Mutating a helical minibinder against a Halomonas HEPN domain protein

The binder covered a mostly helical surface of a RiboL-PSP-HEPN domain-containing protein from Halomonas. Leucines and phenylalanines from helices near the two ends of the target chain formed a hydrophobic patch, bordered by charged side chains and loops. The starting minibinder, 87 residues long, laid its third helix along this patch, with its first two helices and a loop at the margins.

Target sequence, possibly a single domain of the protein: MTSSLKDKLLNLTSARYKHLLLAMSTFKESEDALGTLLRVHLTTEGILEELIRLVFEEKSEPILSLDLRYHQKLELVSKLEIEKDWSLMPDYIVGSLRKLNKLRNQLAHSLDASITNDQVIELFMGIEQVYDDMNIASINTILKRYAFFILGSMLLKFEEIDDDAE

Starting binder: MDLKEIIEKIDELMDALDELDEEADDDEDSEEIAKEAEKIYKALKKLLEEYEKFLEENGKDENAMPNVVLYILFYYLMMKAKKLIYR

Folding the sequences together gives this model.
Amino acid sequence: MTSSLKDKLLNLTSARYKHLLLAMSTFKESEDALGTLLRVHLTTEGILEELIRLVFEEKSEPILSLDLRYHQKLELVSKLEIEKDWSLMPDYIVGSLRKLNKLRNQLAHSLDASITNDQVIELFMGIEQVYDDMNIASINTILKRYAFFILGSMLLKFEEIDDDAE
Amino acid sequence: MDLKEIIEKIDELMDALDELDEEADDDEDSEEIAKEAEKIYKALKKLLEEYEKFLEENGKDENAMPNVVLYILFYYLMMKAKKLIYR
């Protein structure tokens, strides 16, 4: 392992990102689809909170103490820019996270709620397709892929912000 | 493929992608950069499949902390390549 890769791995396991990585490690293959959806929702909410911490720094604590709901955090993050015309979160990710939150809320109101492959594949609509087998993958596989995709995409954004700040 | 070989390939692809990203800052021929980025993207996708196979063959929990970090690194690198493909 070269020093470049070693440095990248040390950065990814840094205190800033560690809790997001730990959230990803809680996924279990034996968990039902609803449980997996709730973990994805919680994990992505953590990403929103970390973006708020990045932008507002010491002022983020009063903001986060308001117990904002998922959609409120998403709306706040969607309107933030690092610099003019350099959005904190790309529109296609914002759109996808809105769909995730809507799906989670719909299923939370039904005692017999079930998740279909079409519902979870829709989370990728407008997102560049990474996988060729989405129509035959299990719901849990699709949801896990979605969480990895969102986190990986946002880690790229976090790194771009850190590189500019030096 | 064993883990050492997978890690060495990740390192090679990451270095290639970083070099390509630097070229994109100054390059006026974005078509060539997109072609090279697509090659790297496809190589990363194939390597991710080898990593998944390695985990399965060795009974490794893909959600365990060390393995999750490599999964995230794969998605990060693939998205970085996609950014260069569709500049």
């Amino acid at each position: 392992m070269t020093s470049s890769l070693k440095d990248k791995l040390l950065n990814l396991t840094s205190a800033r990102y560690k809790h997001l990585l730990l959230a990803m490690s809680t996924f279990k293959e034996s968990e039902d689809a609803l449980g997996t959806l709730l973990r994805v929702h919680l994990t992505t909410e953590g990403i929103l909170e970390e973006l708020i911490r990045l932008v507002f720094e010491e002022k983020s604590e009063p903001i986060l103490s308001l117990d904002l709901r998922y959609h409120q955090k998403l709306e706040l993050v969607s309107k933030l820019e690092i610099e003019k015309d350099w959005s904190l979160m790309p529109d296609y990710i914002v759109g996808s996270l809105r769909k995730l939150n809507k799906l989670r809320n719909q299923l939370a109101h039904s005692l017999d709620a079930s998740i279909t492959n079409d519902q979870v594949i829709e989370l990728f609509m407008g997102i560049e397709q990474v996988y060729d087998d989405m129509n035959i993958a299990s719901i849990n596989t699709i949801l896990k892929r979605y969480a990895f995709f969102i986190l990986g995409s946002m880690l790229l954004k976090f790194e771009e912000i850190d590189d500019d700040a030096e | 493929m064993d883990l050492k070989e997978i890690i060495e390939k990740i390192d090679e692809l990451m270095d290639a992608l970083d070099e390509l990203d630097e070229e994109a800052d100054d390059d006026e021929d974005s078509e060539e950069i997109a072609k090279e980025a697509e090659k790297i993207y496809k190589a990363l996708k194939k390597l991710l499949e080898e990593y998944e196979k390695f985990l399965e063959e060795n009974g490794k929990d893909e959600n365990a902390m060390p393995n999750v970090v490599l999964y995230i690194l794969f998605y990060y690198l693939m998205m970085k390549a996609k950014k260069l493909i569709y500049r």

All structures and binding effects described here came from computer prediction, not from experiments. Each step mutated the current lead, the best design up to that point, and was compared with it.

Step 1. M65I, in the binder's third helix, improved predicted binding. Met65 had touched only the target's Leu21, whereas isoleucine also reached Leu22 and Ser25. The branched side chain probably fitted this partly hydrophobic spot more snugly, although contacts elsewhere shifted too, including a new hydrogen bond from binder Tyr41 to target Asp132. The mutation was kept.

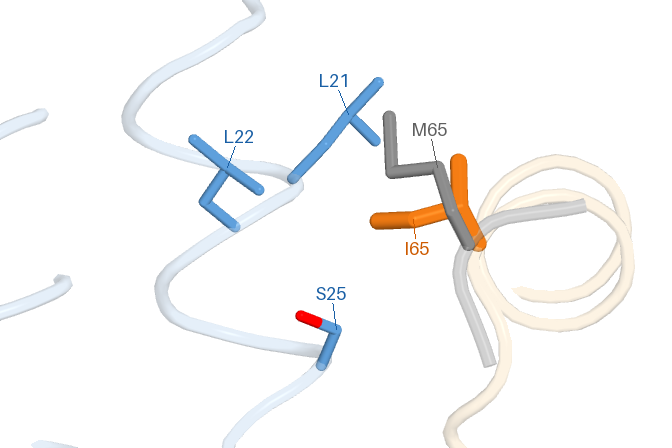
M65I beside target Leu21, Leu22 and Ser25, with the old side chain in gray, the new one in orange and target residues in blue. Throughout, dashed lines are the polar contacts of just the one model drawn; a bond that most other predictions lack is treated as absent in the text.

Step 2. Y41F and Y71F together gave a better predicted binder, which became the current lead. Each removed a hydroxyl and preserved an aromatic ring. In the second helix, position 41 traded its hydrogen bond to target Asp132 for contact with Glu128, while position 71, in the third, stayed against target Phe148. That hydrogen bond was apparently dispensable, but neither mutation could be credited separately.

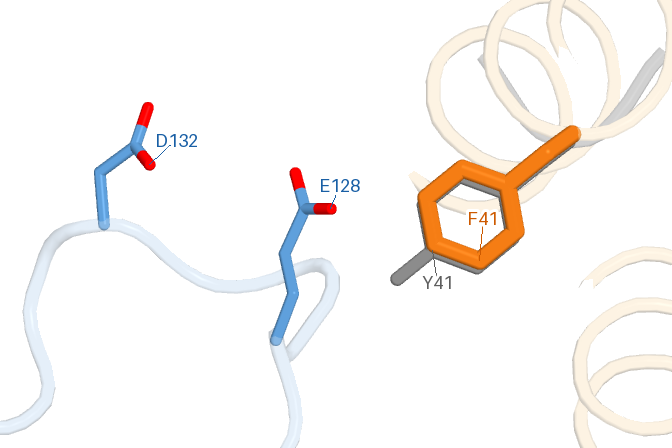
Y41F with target Glu128 and Asp132.

Step 3. With I10E, in the first helix, predicted affinity decreased sharply. Ile10 had only grazed the target's Leu5, yet the variant could not be placed reliably on the target. Losing so slight a contact hardly explains this; a charge there may have disturbed the binder's own hydrophobic packing. Ile10 stayed.

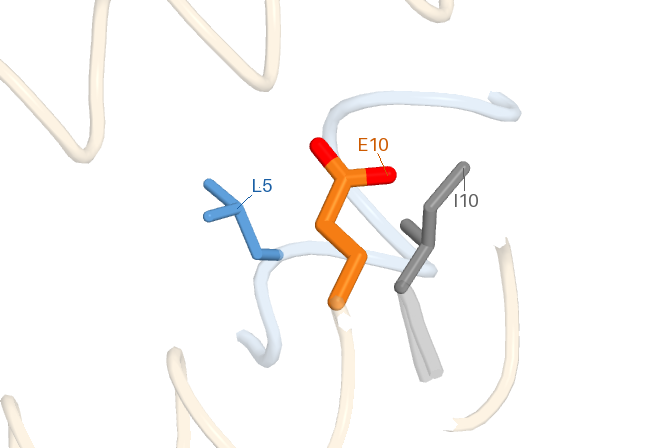
I10E near target Leu5.

Step 4. M79Q, in the third helix, was far inferior by the score and was discarded. Met79 had lain against target Tyr92, Phe149 and Ser153, of which glutamine retained only Phe149. The two side chains are similar in length, so the likely problem was a polar amide in a largely aromatic site.

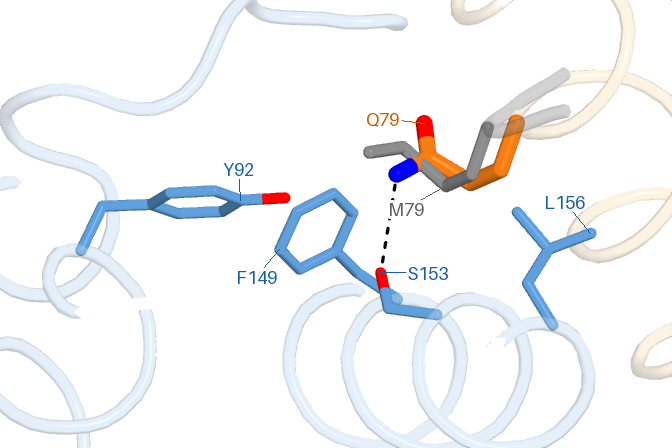
M79Q among target Tyr92, Phe149, Ser153 and Leu156.

Step 5. The pair E52R and M78F was predicted to weaken binding and was not adopted. Glu52, in the second helix, had rested against target Tyr131 and hydrogen-bonded to it. Arginine lost these contacts and brought a positive charge close to target Arg145. In the third helix, Phe78 touched target Val130 just as methionine had. Position 52 was thus the likelier cause, though this step could not separate the mutations.

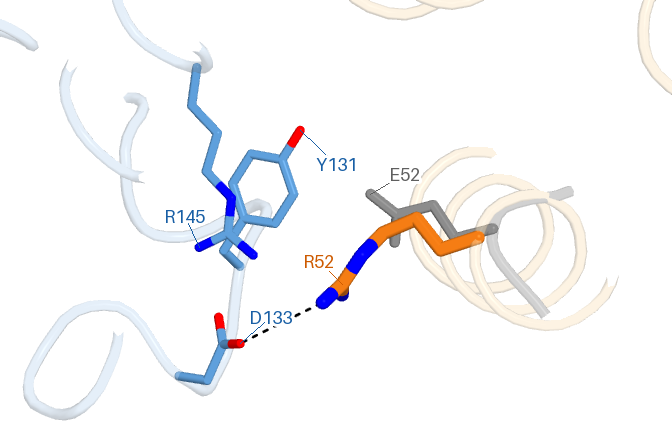
E52R near target Tyr131, Asp133 and Arg145.

Step 6. Y76E, in the third helix, made a much poorer predicted binder. Tyr76 had spanned target Lys8, Gly152, Leu155, Leu156 and Glu159, with hydrogen bonds to the lysine and the glutamate. Glu76 formed a salt bridge with Lys8 and still touched the leucines, but it sat near the like charge of Glu159. The salt bridge apparently could not offset that repulsion and the loss of the broad ring, and the tyrosine was retained.

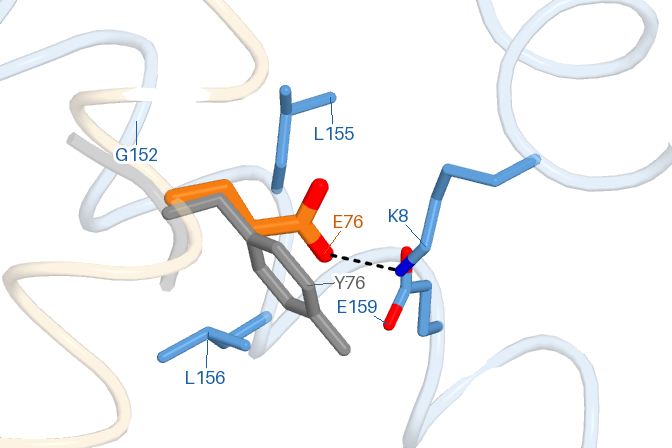
Y76E with target Lys8, Gly152, Leu155, Leu156 and Glu159.

Step 7. After I10L, predicted binding was essentially unchanged, and the current lead stood. The faint contact with target Leu5 disappeared, while binder Leu73 picked up target Leu9 and Leu12. Since leucine was tolerated here and glutamate was not, position 10 probably needed to be hydrophobic for the sake of the binder's fold.

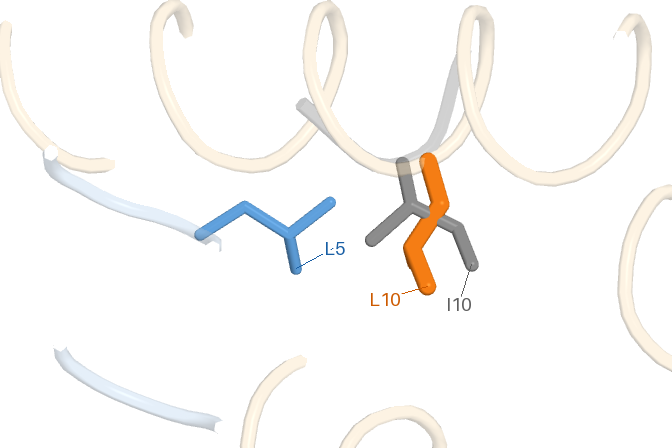
I10L near target Leu5.

Step 8. D15E, in the first helix, came out about level by the score and was not carried forward. Asp15 had brushed target Ser4, and the longer glutamate brushed Thr2 instead. Keeping the same charge at the fringe of the interface seemed to matter little.

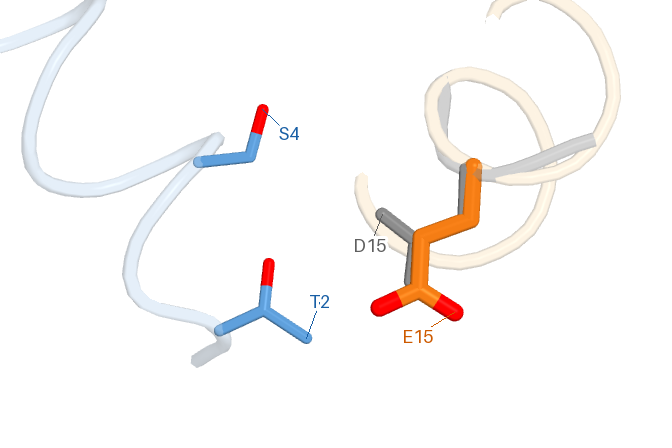
D15E near target Thr2 and Ser4.

Step 9. D11M, also in the first helix, greatly reduced predicted binding and was dropped. Asp11 had hydrogen-bonded to both the backbone and the side chain of target Thr2, besides touching Leu5. Methionine kept only the Leu5 contact. Carboxylates suit the exposed backbone amides at the start of a helix, where Thr2 sat, and a hydrophobic replacement presumably gave up that anchor.

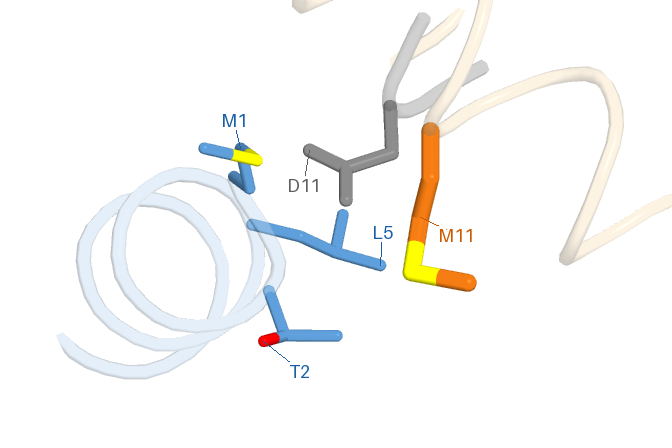
D11M with target Met1, Thr2 and Leu5.

Step 10. Predicted affinity decreased steeply with Y75D, in the third helix, so the mutation was rejected. Tyr75 had nestled among the target's Tyr131, Phe148 and Phe149, but the model found no dependable binding arrangement for the variant. A short, charged aspartate probably left this aromatic cluster unfilled and was costly to remove from water.

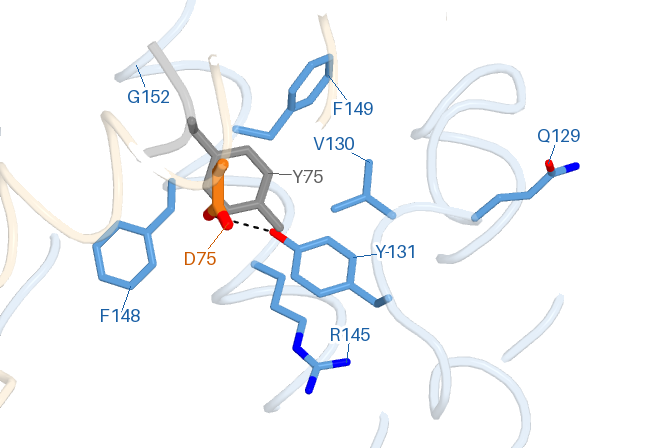
Y75D with target residues including Tyr131, Phe148 and Phe149.

Step 11. N63P, in the loop before the third helix, was predicted to weaken binding severely. Asn63 had touched target Ser25 and hydrogen-bonded to Lys144 and the backbone of Phe27. Proline made no lasting contact with the target, and the salt bridge from binder Glu62 to Lys144 vanished too. Lacking a polar side chain and restricting the backbone, proline may have both detached and reshaped the loop. Asn63 remained.

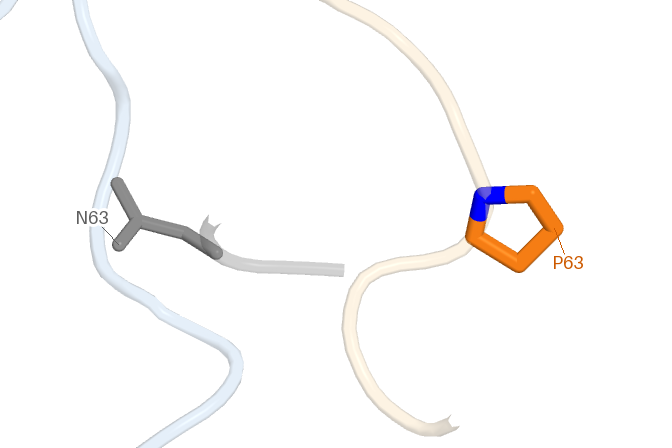
N63P, with the old binder laid onto the new pose and no target residue close enough to be drawn.

Step 12. E49K, in the second helix, was superior by the score and entered the current lead. Glutamate and lysine alike only skimmed target Val130, so the contacts did not explain the gain. The charge reversal might have suited the acidic residues in that target loop, but no salt bridge from Lys49 appeared.

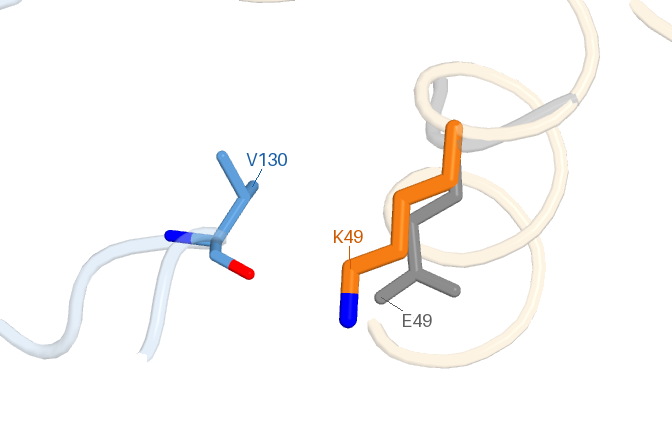
E49K near target Val130.

Step 13. E52I yielded a far poorer predicted binder and was set aside. Glu52 had held target Tyr131 through a hydrogen bond and close contact; with isoleucine, the binder's placement became uncertain. Together with step 5, this suggested that the site preferred a hydrogen-bond acceptor, perhaps an acidic one, to either a hydrophobic or a positive side chain.

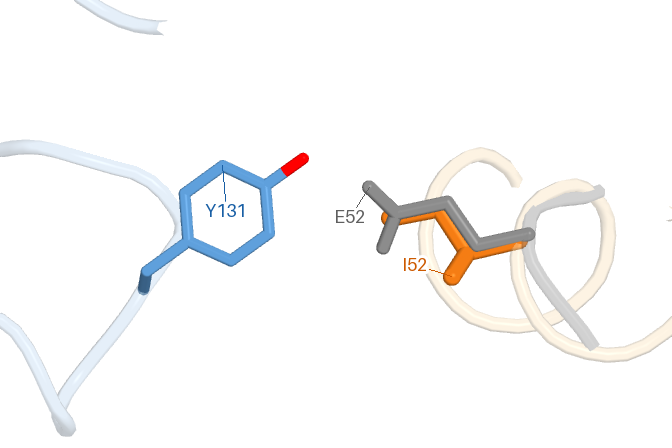
E52I and target Tyr131, with the variant laid onto the earlier design's pose.

Step 14. With M14L, in the first helix, predicted affinity increased, and the mutation was retained. Met14 had been touching target Ser4 and Leu5. Leucine kept these and regained a contact with Lys8 that had been lost in step 1, while binder Phe41 reached target Val130. The less flexible leucine may have sat more firmly against Leu5 and the hydrocarbon stem of Lys8.

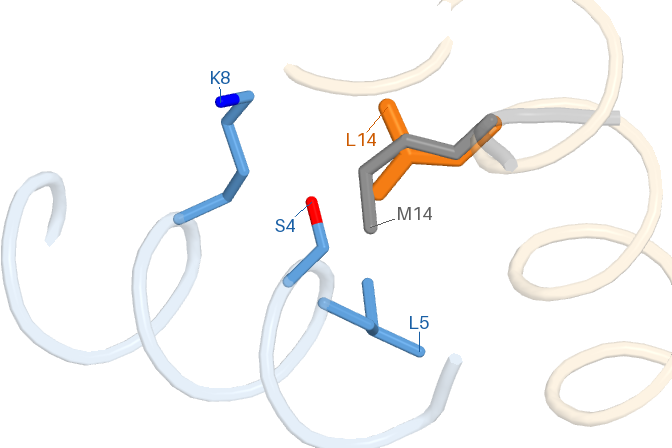
M14L against target Ser4, Leu5 and Lys8.

Step 15. A64P, in the loop before the third helix, was much inferior by the score and was not kept. Ala64 had made no persistent target contact, and proline added one with Ser25. However, binder Asn63 lost its hold on Ser25 and the Phe27 backbone, and Glu62 lost its salt bridge to target Lys144. The rigid ring probably pulled its neighbours out of position.

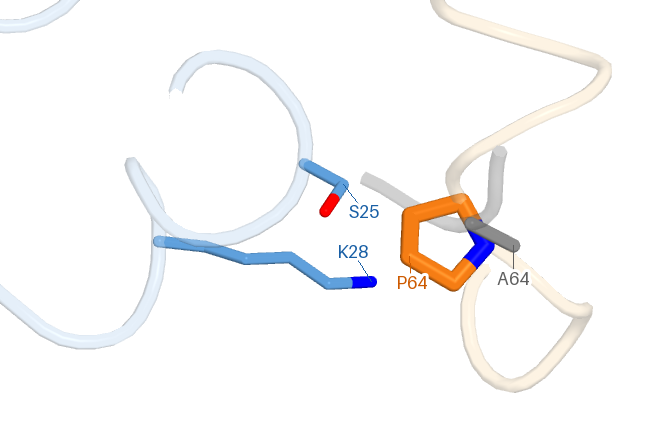
A64P near target Ser25 and Lys28.

The best design overall was the one from step 14, carrying M14L, Y41F, E49K, M65I and Y71F. It was a far better predicted binder than the start, and its interface was modelled with confidence.

Final binder: MDLKEIIEKIDELLDALDELDEEADDDEDSEEIAKEAEKIFKALKKLLKEYEKFLEENGKDENAIPNVVLFILFYYLMMKAKKLIYR

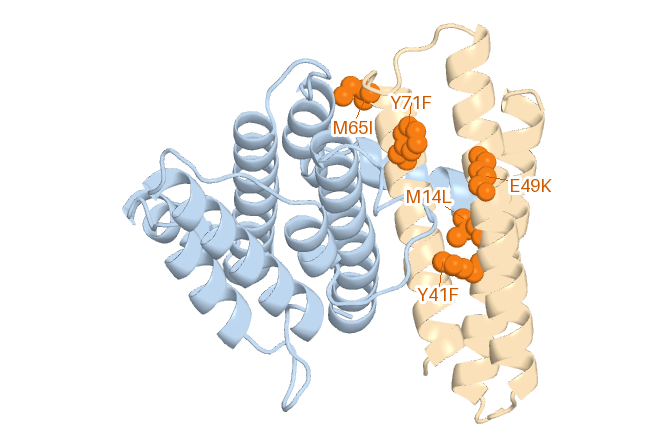
The whole final complex, with the target in pale blue, the binder in pale orange and side chains that differ from the start as orange spheres.

For this target, the predictions favored large aromatic or hydrophobic side chains along the binder's third helix: Tyr75 against target Phe148 and Phe149, Tyr76 between Lys8 and Glu159 and over Leu155 and Leu156, and Met79 against Tyr92 and Phe149. Toward the edges, they preferred branched hydrophobic residues to methionine, with Leu14 by target Leu5 and Ile65 by Leu21 and Leu22. Phenylalanines at binder positions 41 and 71 were favored as a pair, and lysine at 49 for unclear reasons.

At the rim, the predictions favored preserving specific hydrogen bonds: binder Asp11 to target Thr2, Glu52 to Tyr131, and Asn63 to Lys144 and the Phe27 backbone. They argued against replacing these anchors with nonpolar residues, putting acids at binder positions 10, 75 or 76, introducing glutamine at 79, or placing proline at 63 or 64, even when the new side chain offered a contact of its own.